Interviewer: The target is the ribonuclease VapC from Planctomycetota, possibly one domain of it.
Target sequence: MNPCFGDTSYFLAMLIPSDVNHAAAMRWARVNRRPIISTEYVVVEVGNFLSPPRTRRLLVRFMDTLRSSHRFSLIPASSDLLERGIRLYEDRSDKSWSLTDCISFVVMRERDISEALTGDRHFEQAGFRALLKQAP
Starting binder sequence: QKLNSEEQFDDFLFKLVWLGNHQAYELAGGTSLKDFVDLMKEKYAEEHVEDFIKRNPKFYAQFQ

Modelled complex:
């Protein structure tokens, strides 16, 4: 099966039932059997969002879950990846893409991944399918 | 979001579902694992939740 990319908005939607994307994430979770690839930069964003005391314990459980699954692959942070992400960020000064999104797009291009579990329209602007915006 | 017999989560994804629901249960003041499991059985079909717990005892132990 071809992998899909797991974005910050997907993981937060799964972990926070009140999230605006929760229902869409659940619909995809029922049917999606594809491997999921993400990056350590996405994990940093999830961790930053969960930093308040009430949700801090959730990050540790989330990380344990990611580490224990062979369905999920996490691409490590590296200077090379960061620099390539920054280059895309600079080249597209006409866009409002976050640095994390730019890094995600670099990864997706490199690995021929055309679909992301995300509710973020920036993925569509970059030429990818934003799966949470579509029915499965 | 009830599952039918042809729809089921992979264990990785259901762990994420479980984490999210358990966090919401705690934030609403819930303290009983038995009551939480009963809520999950109502939402996601009893047999699927029972089988998930049997397949994932180390994960489940985190909540005891």
């Amino acid at each position: 099966m071809n992998p899909c990319f797991g974005d910050t908005s997907y993981f937060l939607a799964m972990l926070i039932p009140s999230d605006v994307n929760h229902a869409a994430a659940m619909r995809w979770a029922r049917v999606n059997r594809r491997p999921i690839i993400s990056t350590e930069y996405v994990v940093v964003e999830v961790g930053n969002f969960l930093s308040p005391p009430r949700t801090r314990r959730l990050l540790v459980r989330f990380m344990d879950t990611l580490r224990s699954s062979h369905r999920f692959s996490l691409i490590p942070a590296s200077s090379d990846l960061l620099e390539r992400g920054i280059r895309l960020y600079e080249d597209r000064s006409d866009k409002s893409w976050s640095l994390t999104d730019c890094i995600s797009f670099v990864v997706m291009r490199e690995r021929d991944i055309s679909e992301a579990l995300t509710g973020d329209r920036h993925f569509e602007q970059a030429g990818f399918r934003a799966l949470l915006k579509q029915a499965p | 979001q009830k599952l039918n017999s042809e729809e089921q989560f992979d264990d990785f994804l259901f762990k994420l579902v479980w984490l999210g629901n358990h966090q919401a249960y705690e934030l609403a003041g819930g303290t009983s694992l038995k009551d939480f499991v009963d809520l999950m059985k109502e939402k996601y079909a009893e047999e699927h939740v029972e089988d998930f717990i049997k397949r994932n005892p180390k994960f489940y132990a985190q909540f005891q």
Nobody has measured binding here; the structures and the outcomes alike are computed. Take a variant with three edits in the binder's first helix: p.Leu13Phe, p.Leu16Pro and p.Leu19Val. What do the old residues touch?

Designer: Leu13 packs on target Ala29, Leu16 on target Met14, Phe62 and Thr65, and Leu19 on target Leu15, Leu58 and Arg61. The variant scores far below the parent sequence, which stays as it was. The model offers no dependable placement, so there are no new contacts to read. Proline tends to break a helix, which is a likely problem at position 16, but the three edits can't be separated.

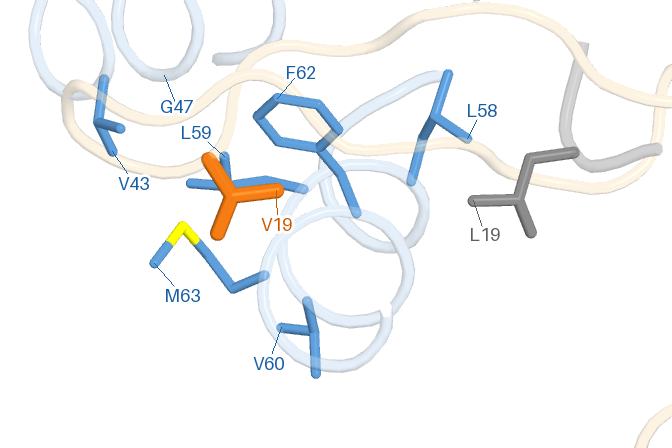
Close-up of p.Leu19Val, with the old side chain gray, the new one orange and target residues, including Leu58 and Phe62, blue; the variant is laid onto the earlier pose. Only one of the repeated predictions is pictured each time, with dashes for its possible hydrogen bonds; the description keeps to bonds found in a majority of the models.

Interviewer: Next, p.Phe9Ile in the loop before that helix, with p.Leu16Ser, p.Leu19Met and p.Ala24Ile within it. What is at stake?

Designer: Phe9 lies on target Met26, Ala29 and Arg30, and Ala24 on target Pro17. Leu16 and Leu19 have the contacts just described. Predicted affinity is far lower, and the parent sequence is kept. Again the pose can't be trusted. Serine is small and polar where Leu16 met mostly greasy side chains, which may contribute, though nothing isolates it.

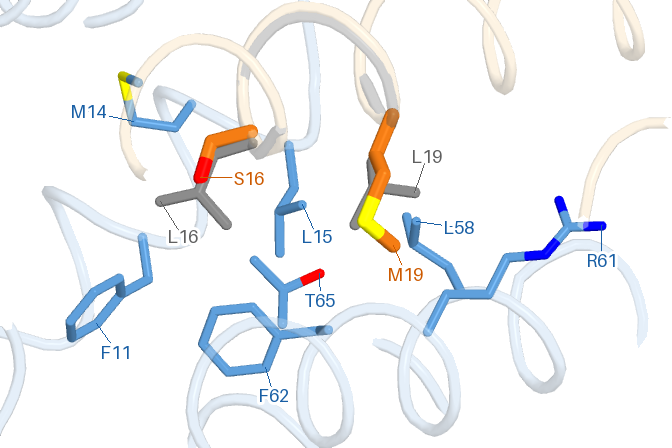
Close-up of p.Leu16Ser and p.Leu19Met, laid onto the earlier pose, with target Met14, Leu15, Phe62 and Thr65 among the residues drawn.

Interviewer: What about p.Gln8Lys in the loop and p.Phe63Leu in the last helix?

Designer: Gln8 hydrogen-bonds to target Arg33 through its backbone, and the ring of Phe63 rests on target Arg61. The variant is predicted to bind worse, so neither edit is carried forward. Its pose is too uncertain to show what replaces those contacts. One possible reason is charge: the new lysine sits near an arginine, and like charges repel.

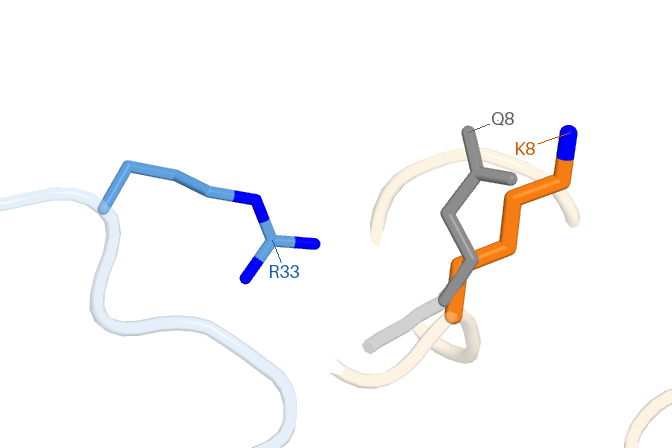
Close-up of p.Gln8Lys beside target Arg33.

Interviewer: Suppose position 8 gets an uncharged side chain instead: p.Gln8Met, with p.Glu7Asp and p.Phe63Leu.

Designer: Glu7 only grazes target Arg30, while Gln8 and Phe63 have the same roles as before. The modelled interface deteriorates, and the parent sequence stands. No reliable contacts can be read. The edit shared with the previous variant is p.Phe63Leu, so losing the aromatic ring over Arg61 may matter, but that remains a suspicion.

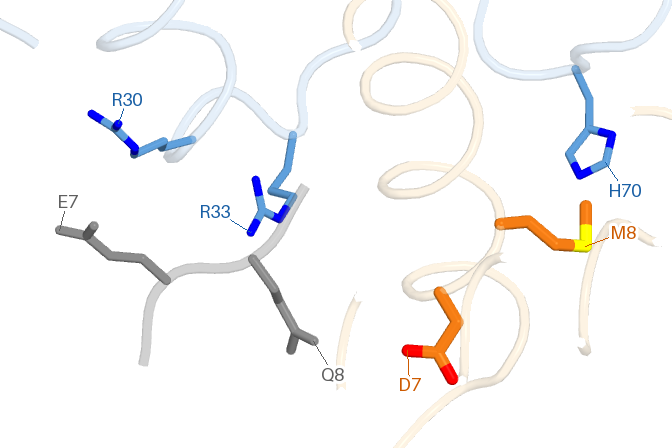
Close-up of p.Gln8Met and p.Glu7Asp, laid onto the earlier pose, with target Arg30, Arg33 and His70.

Interviewer: Now p.Asn4Asp in the loop, with p.Leu13Asn and p.His22Tyr in the first helix.

Designer: Asn4 has no steady contact, Leu13 packs on target Ala29, and His22 just brushes target Arg61. The variant scores far above the parent sequence, and all three edits are carried forward. Asn13 still packs on Ala29 and adds a hydrogen bond to target Tyr10. Asp4 and Tyr22 gain little that is visible. Phe12 also reaches target Ile36, while Leu16 loses Thr65 and Ala24 loses Pro17. The likeliest contributor is Asn13, whose polar side chain can bond with tyrosine as leucine's cannot.

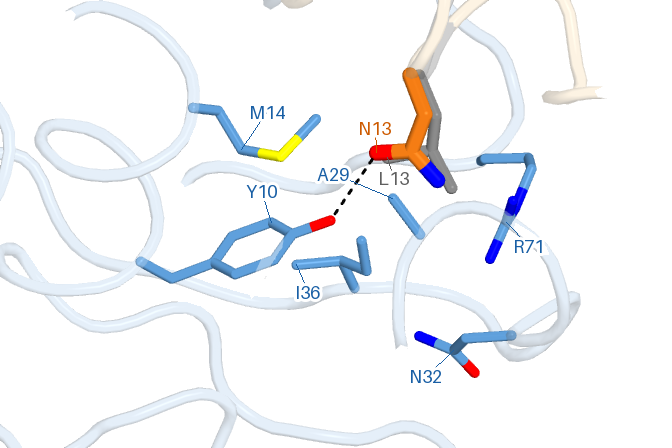
Close-up of p.Leu13Asn with target Tyr10, Met14 and Ala29 among the residues drawn.

Interviewer: From that new parent, consider p.Leu19Met, p.Tyr44Ala in the second helix and p.Phe59Val in the last.

Designer: Leu19 touches target Leu15, Leu58 and Arg61; Tyr44 packs on target Met26; Phe59 lies at the edge of Thr65. Predicted affinity is lower, and the edits are dropped. Met19 trades Leu58 for Thr65, Ala44 has only marginal contact, and Val59 has none. Phe9 loses its whole patch, although Asp10 gains hydrogen bonds at target Ser69 and His70. Alanine is probably too small to cover Met26, but the blame can't be divided.

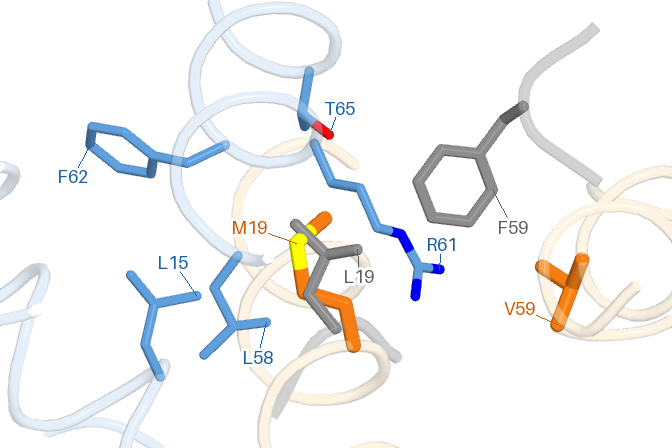
Close-up of p.Leu19Met and p.Phe59Val with target Leu15, Leu58, Arg61 and Thr65 among the residues drawn.

Interviewer: A gentler pair, perhaps: p.Phe9Leu and p.Tyr44Phe?

Designer: Phe9 packs on target Met26, Ala29 and Arg30, and Tyr44 on Met26. The modelled interface improves, and both edits are carried forward. Leu9 and Phe44 keep the same partners as the residues they replace, while Asn13 also packs on target Met14. Phe44 keeps the ring but sheds a polar hydroxyl, which may suit Met26. The contacts don't say which edit matters more.

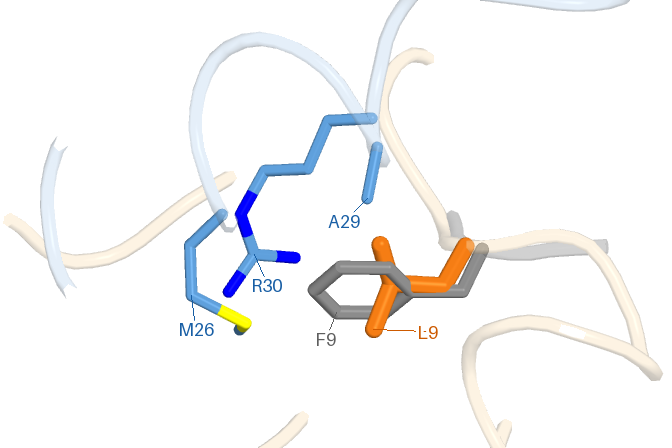
Close-up of p.Phe9Leu with target Met26, Ala29 and Arg30.

Interviewer: Could more bulk help in the first helix, with p.Val17Phe and p.Asn21Phe?

Designer: Val17 packs on target Met26, and Asn21 skims target Pro17. The variant scores level with the parent sequence, which is retained. Phe17 adds target His22 to its contacts, but Phe21 still only skims Pro17. Elsewhere, Leu16 gains Phe11, while Asn13 loses Met14 and Leu19 loses Leu58. Those gains and losses may roughly cancel.

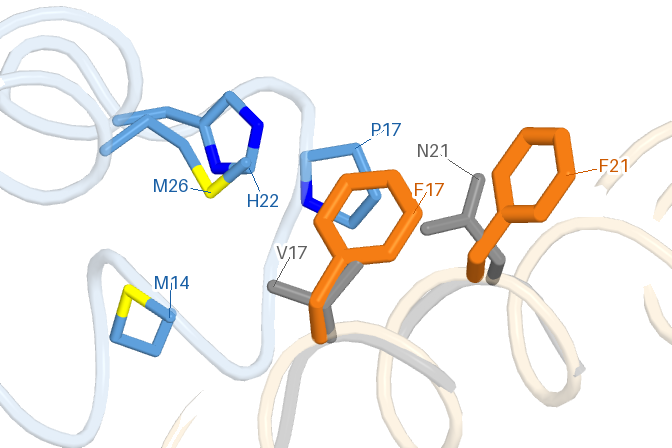
Close-up of p.Val17Phe and p.Asn21Phe with target Met14, Pro17, His22 and Met26.

Interviewer: Then p.Gln1Asn at the start of the chain and p.Leu27Glu near the end of the first helix.

Designer: Gln1 touches nothing steadily, and Leu27 packs on target Arg54, in a loop. This variant is predicted to bind better, and both edits are carried forward. Asn1 remains without contact, but Glu27 forms a salt bridge with Arg54. Neighboring Glu26 loses its own salt bridge with target Arg57, and Leu19 gains Phe62. An acid facing an arginine is a natural match, so Glu27 is the probable source of the gain.

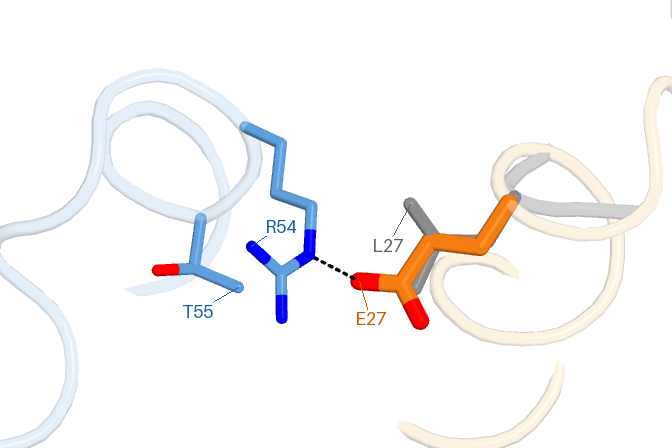
Close-up of p.Leu27Glu with target Arg54 and Thr55.

Interviewer: What if that acid becomes aromatic? The edits are p.Glu27Tyr, p.Glu7Gln, p.Tyr22Lys and p.Phe63Leu.

Designer: Glu27 has its salt bridge with target Arg54, Glu7 grazes Arg30, Tyr22 brushes Arg61, and Phe63 packs on Arg61. The variant scores below the parent sequence, which stays. Tyr27 packs on Arg54 without the salt bridge, Lys22 loses contact, Leu63 is only marginal on Arg61, and Gln7 skims Arg30 and Val31. Losing negative charge near arginines fits the result, but so does the weaker contact at position 63.

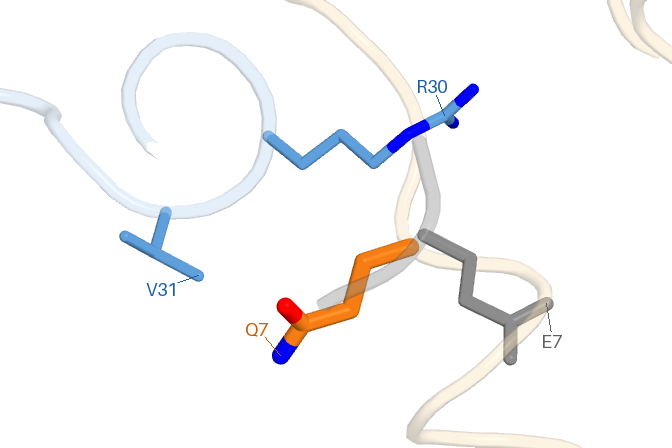
Close-up of p.Glu7Gln with target Arg30 and Val31.

Interviewer: And p.Asp4Lys, p.Glu7Trp, p.Asp10Ala and p.Phe63Glu together?

Designer: Asp10 both packs on target Arg71 and forms a salt bridge with it. Phe63 lies on Arg61, Glu7 grazes Arg30, and Asp4 is free. Predicted affinity is far lower, so nothing is carried forward. Glu63 does form a salt bridge with Arg61, yet Lys4, Trp7 and Ala10 touch nothing steadily. Leu9 also shifts from Met26 and Ala29 to Arg33. The lost acid at position 10 is a plausible cause, though not an isolated one.

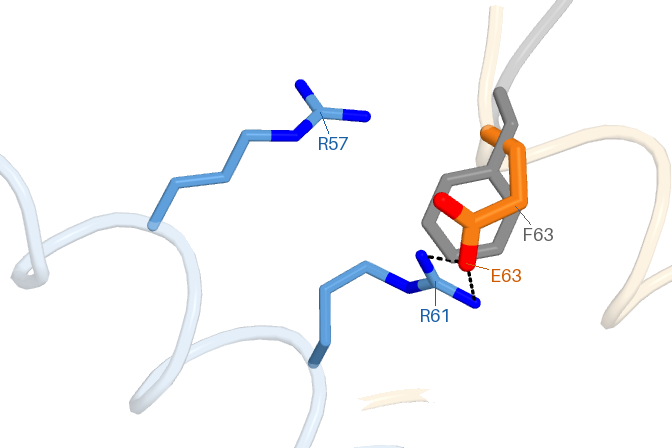
Close-up of p.Phe63Glu with target Arg57 and Arg61.

Interviewer: Suppose position 10 keeps its charge: p.Asp10Glu, with p.Leu9Pro, p.Val17Ala and p.Asn21Gln.

Designer: Asp10 holds target Arg71, Leu9 covers Met26, Ala29 and Arg30, Val17 packs on Met26, and Asn21 skims Pro17. The modelled interface improves, and all four edits are carried forward. Glu10 now pairs with Arg33, Pro9 packs on Arg33 and Arg71, Ala17 keeps Met26, and Gln21 skims Pro17 and His22. Leu3 newly packs on target Ser69 and its neighbors Ser68 and His70. Glutamate's longer side chain may help it reach Arg33, but the edits share the credit.

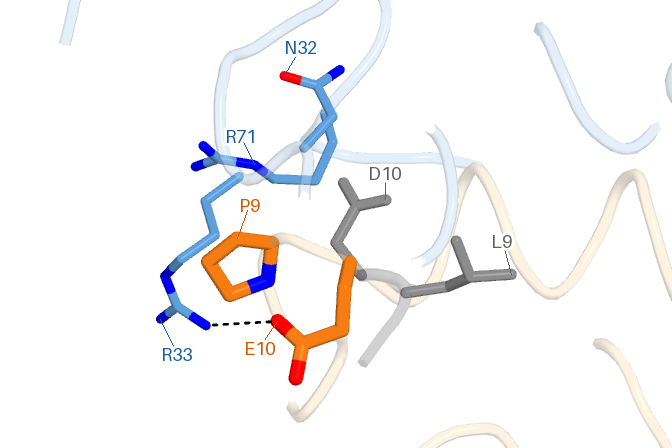
Close-up of p.Leu9Pro and p.Asp10Glu with target Asn32, Arg33 and Arg71; the old binder is laid onto the new pose.

Interviewer: How about p.Gln21Trp and p.Ala24Thr, both near target Pro17?

Designer: Gln21 skims Pro17 and His22, and Ala24 skims Pro17. The variant comes out even with the parent sequence, which is kept. Trp21 now packs properly on Pro17, while Thr24 still only skims it. The extra aromatic contact seems to add little at this edge of the interface.

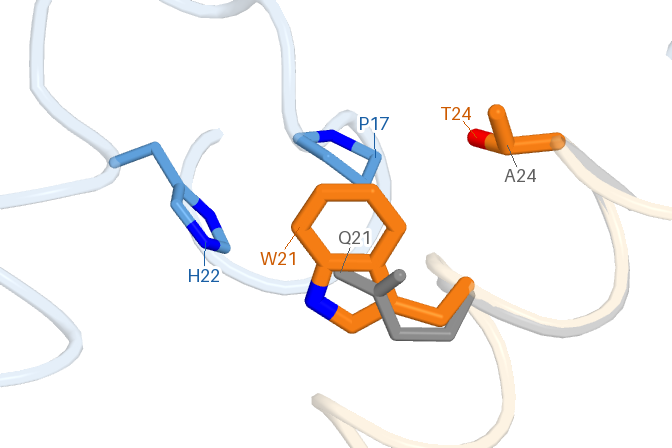
Close-up of p.Gln21Trp and p.Ala24Thr with target Pro17 and His22.

Interviewer: Next, p.Leu3Phe, p.Gln21Ser and p.Phe59Glu.

Designer: Leu3 packs on target Ser68, Ser69 and His70, Gln21 skims Pro17 and His22, and Phe59 lies at the edge of Thr65. The variant is predicted to bind far worse, and the edits are discarded. Phe3 and Glu59 have no steady contact, and Ser21 merely skims Pro17. Tyr22, Glu26 and Phe63 all lose Arg61. The larger ring may not fit where Leu3 sat, but the contacts don't show which edit causes the wider losses.

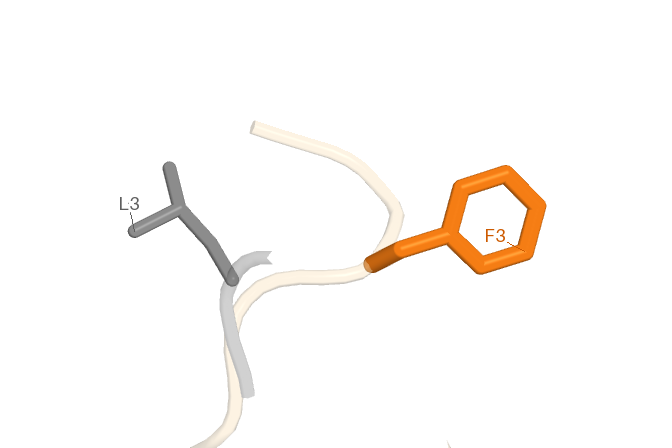
Close-up of p.Leu3Phe, with the old binder laid onto the new pose; no target residue is close enough to be drawn.

Interviewer: Back in the first helix: p.Leu16Asp, p.Gly20Lys and p.Gln23Leu?

Designer: Leu16 packs on target Phe11, Met14 and Phe62. Gly20 skims Met14, Leu15 and Pro17. Gln23's side chain hydrogen-bonds to the backbone of Arg54 and packs on Leu58. The variant scores far below the parent sequence, which remains. No trustworthy pose emerges. A charged aspartate among greasy side chains is a likely burden, though the other edits may also harm.

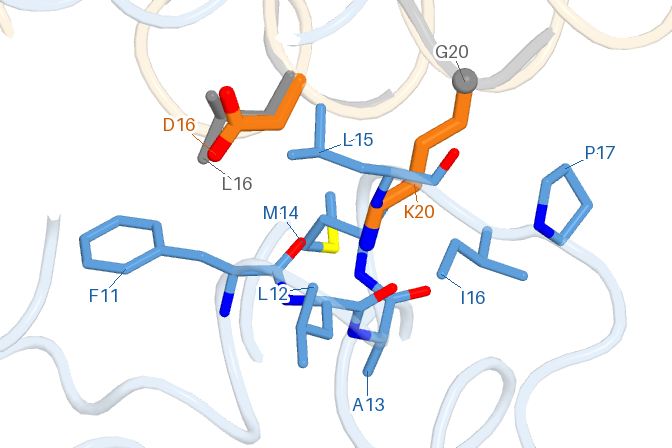
Close-up of p.Leu16Asp and p.Gly20Lys, laid onto the earlier pose, with target Phe11, Met14, Leu15 and Pro17 among the residues drawn.

Interviewer: And p.Leu19Tyr with p.Glu27Lys?

Designer: Leu19 packs on target Leu15, Arg61 and Phe62, and Glu27 has its salt bridge with Arg54. The modelled interface deteriorates badly, and neither edit is kept. Tyr19 retains only Arg61, Lys27 places like charge near Arg54, and Leu3 loses its contacts. Repulsion at position 27 is a reasonable inference, alongside the lost packing at 19.

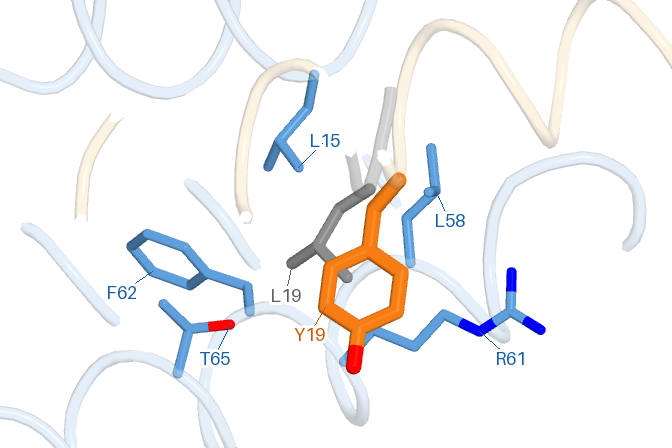
Close-up of p.Leu19Tyr with target Leu15, Leu58, Arg61 and Phe62 among the residues drawn.

Interviewer: So which design stands at the end?

Designer: The one that introduced Pro9 and Glu10 is the overall best, with predicted affinity far above the start.
Final binder sequence: NKLDSEEQPEDFNFKLAWLGQYQAYEEAGGTSLKDFVDLMKEKFAEEHVEDFIKRNPKFYAQFQ

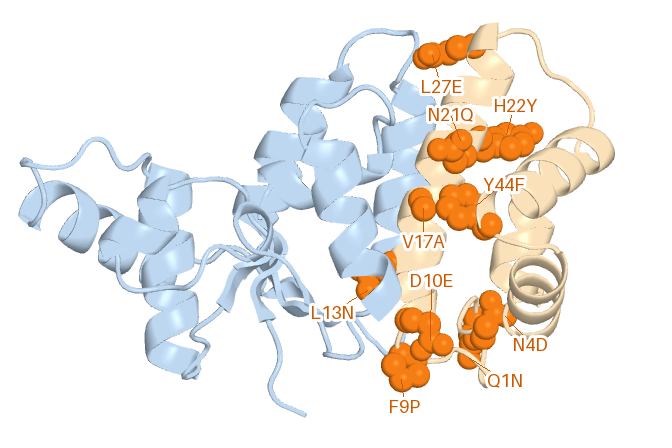
The whole final complex, target pale blue and binder pale orange, with the side chains that differ from the start as orange spheres.

Interviewer: What does this target want from a binder?

Designer: The predictions favor a first helix with a greasy face and acidic flanks. Leu16 and Leu19 meet target Phe11, Met14, Leu15 and Phe62. Proline, serine and aspartate at 16, and valine, methionine and tyrosine at 19, appear only in variants that score lower, always with other edits. Phe12, never varied, packs on Phe11, Ile36 and Phe72.

Around that core, the target is rich in arginine. Glutamate suits position 27, facing Arg54; tyrosine and lysine there come with poorer predictions. An acid also looks valuable at position 10, where Glu10 meets Arg33. Asn13 is favored for its hydrogen bond to Tyr10.

Aromatic rings seem to suit position 44, over Met26, and position 63, over Arg61. Leucine at 63 recurs in poorer variants, and even a salt bridge from glutamate there doesn't rescue its variant. Positions 17 and 21 look more forgiving of size.

What to avoid, then, is polarity or a helix breaker in the greasy core, and positive charge facing the arginines. Most edits came in groups, so these are leanings rather than rules.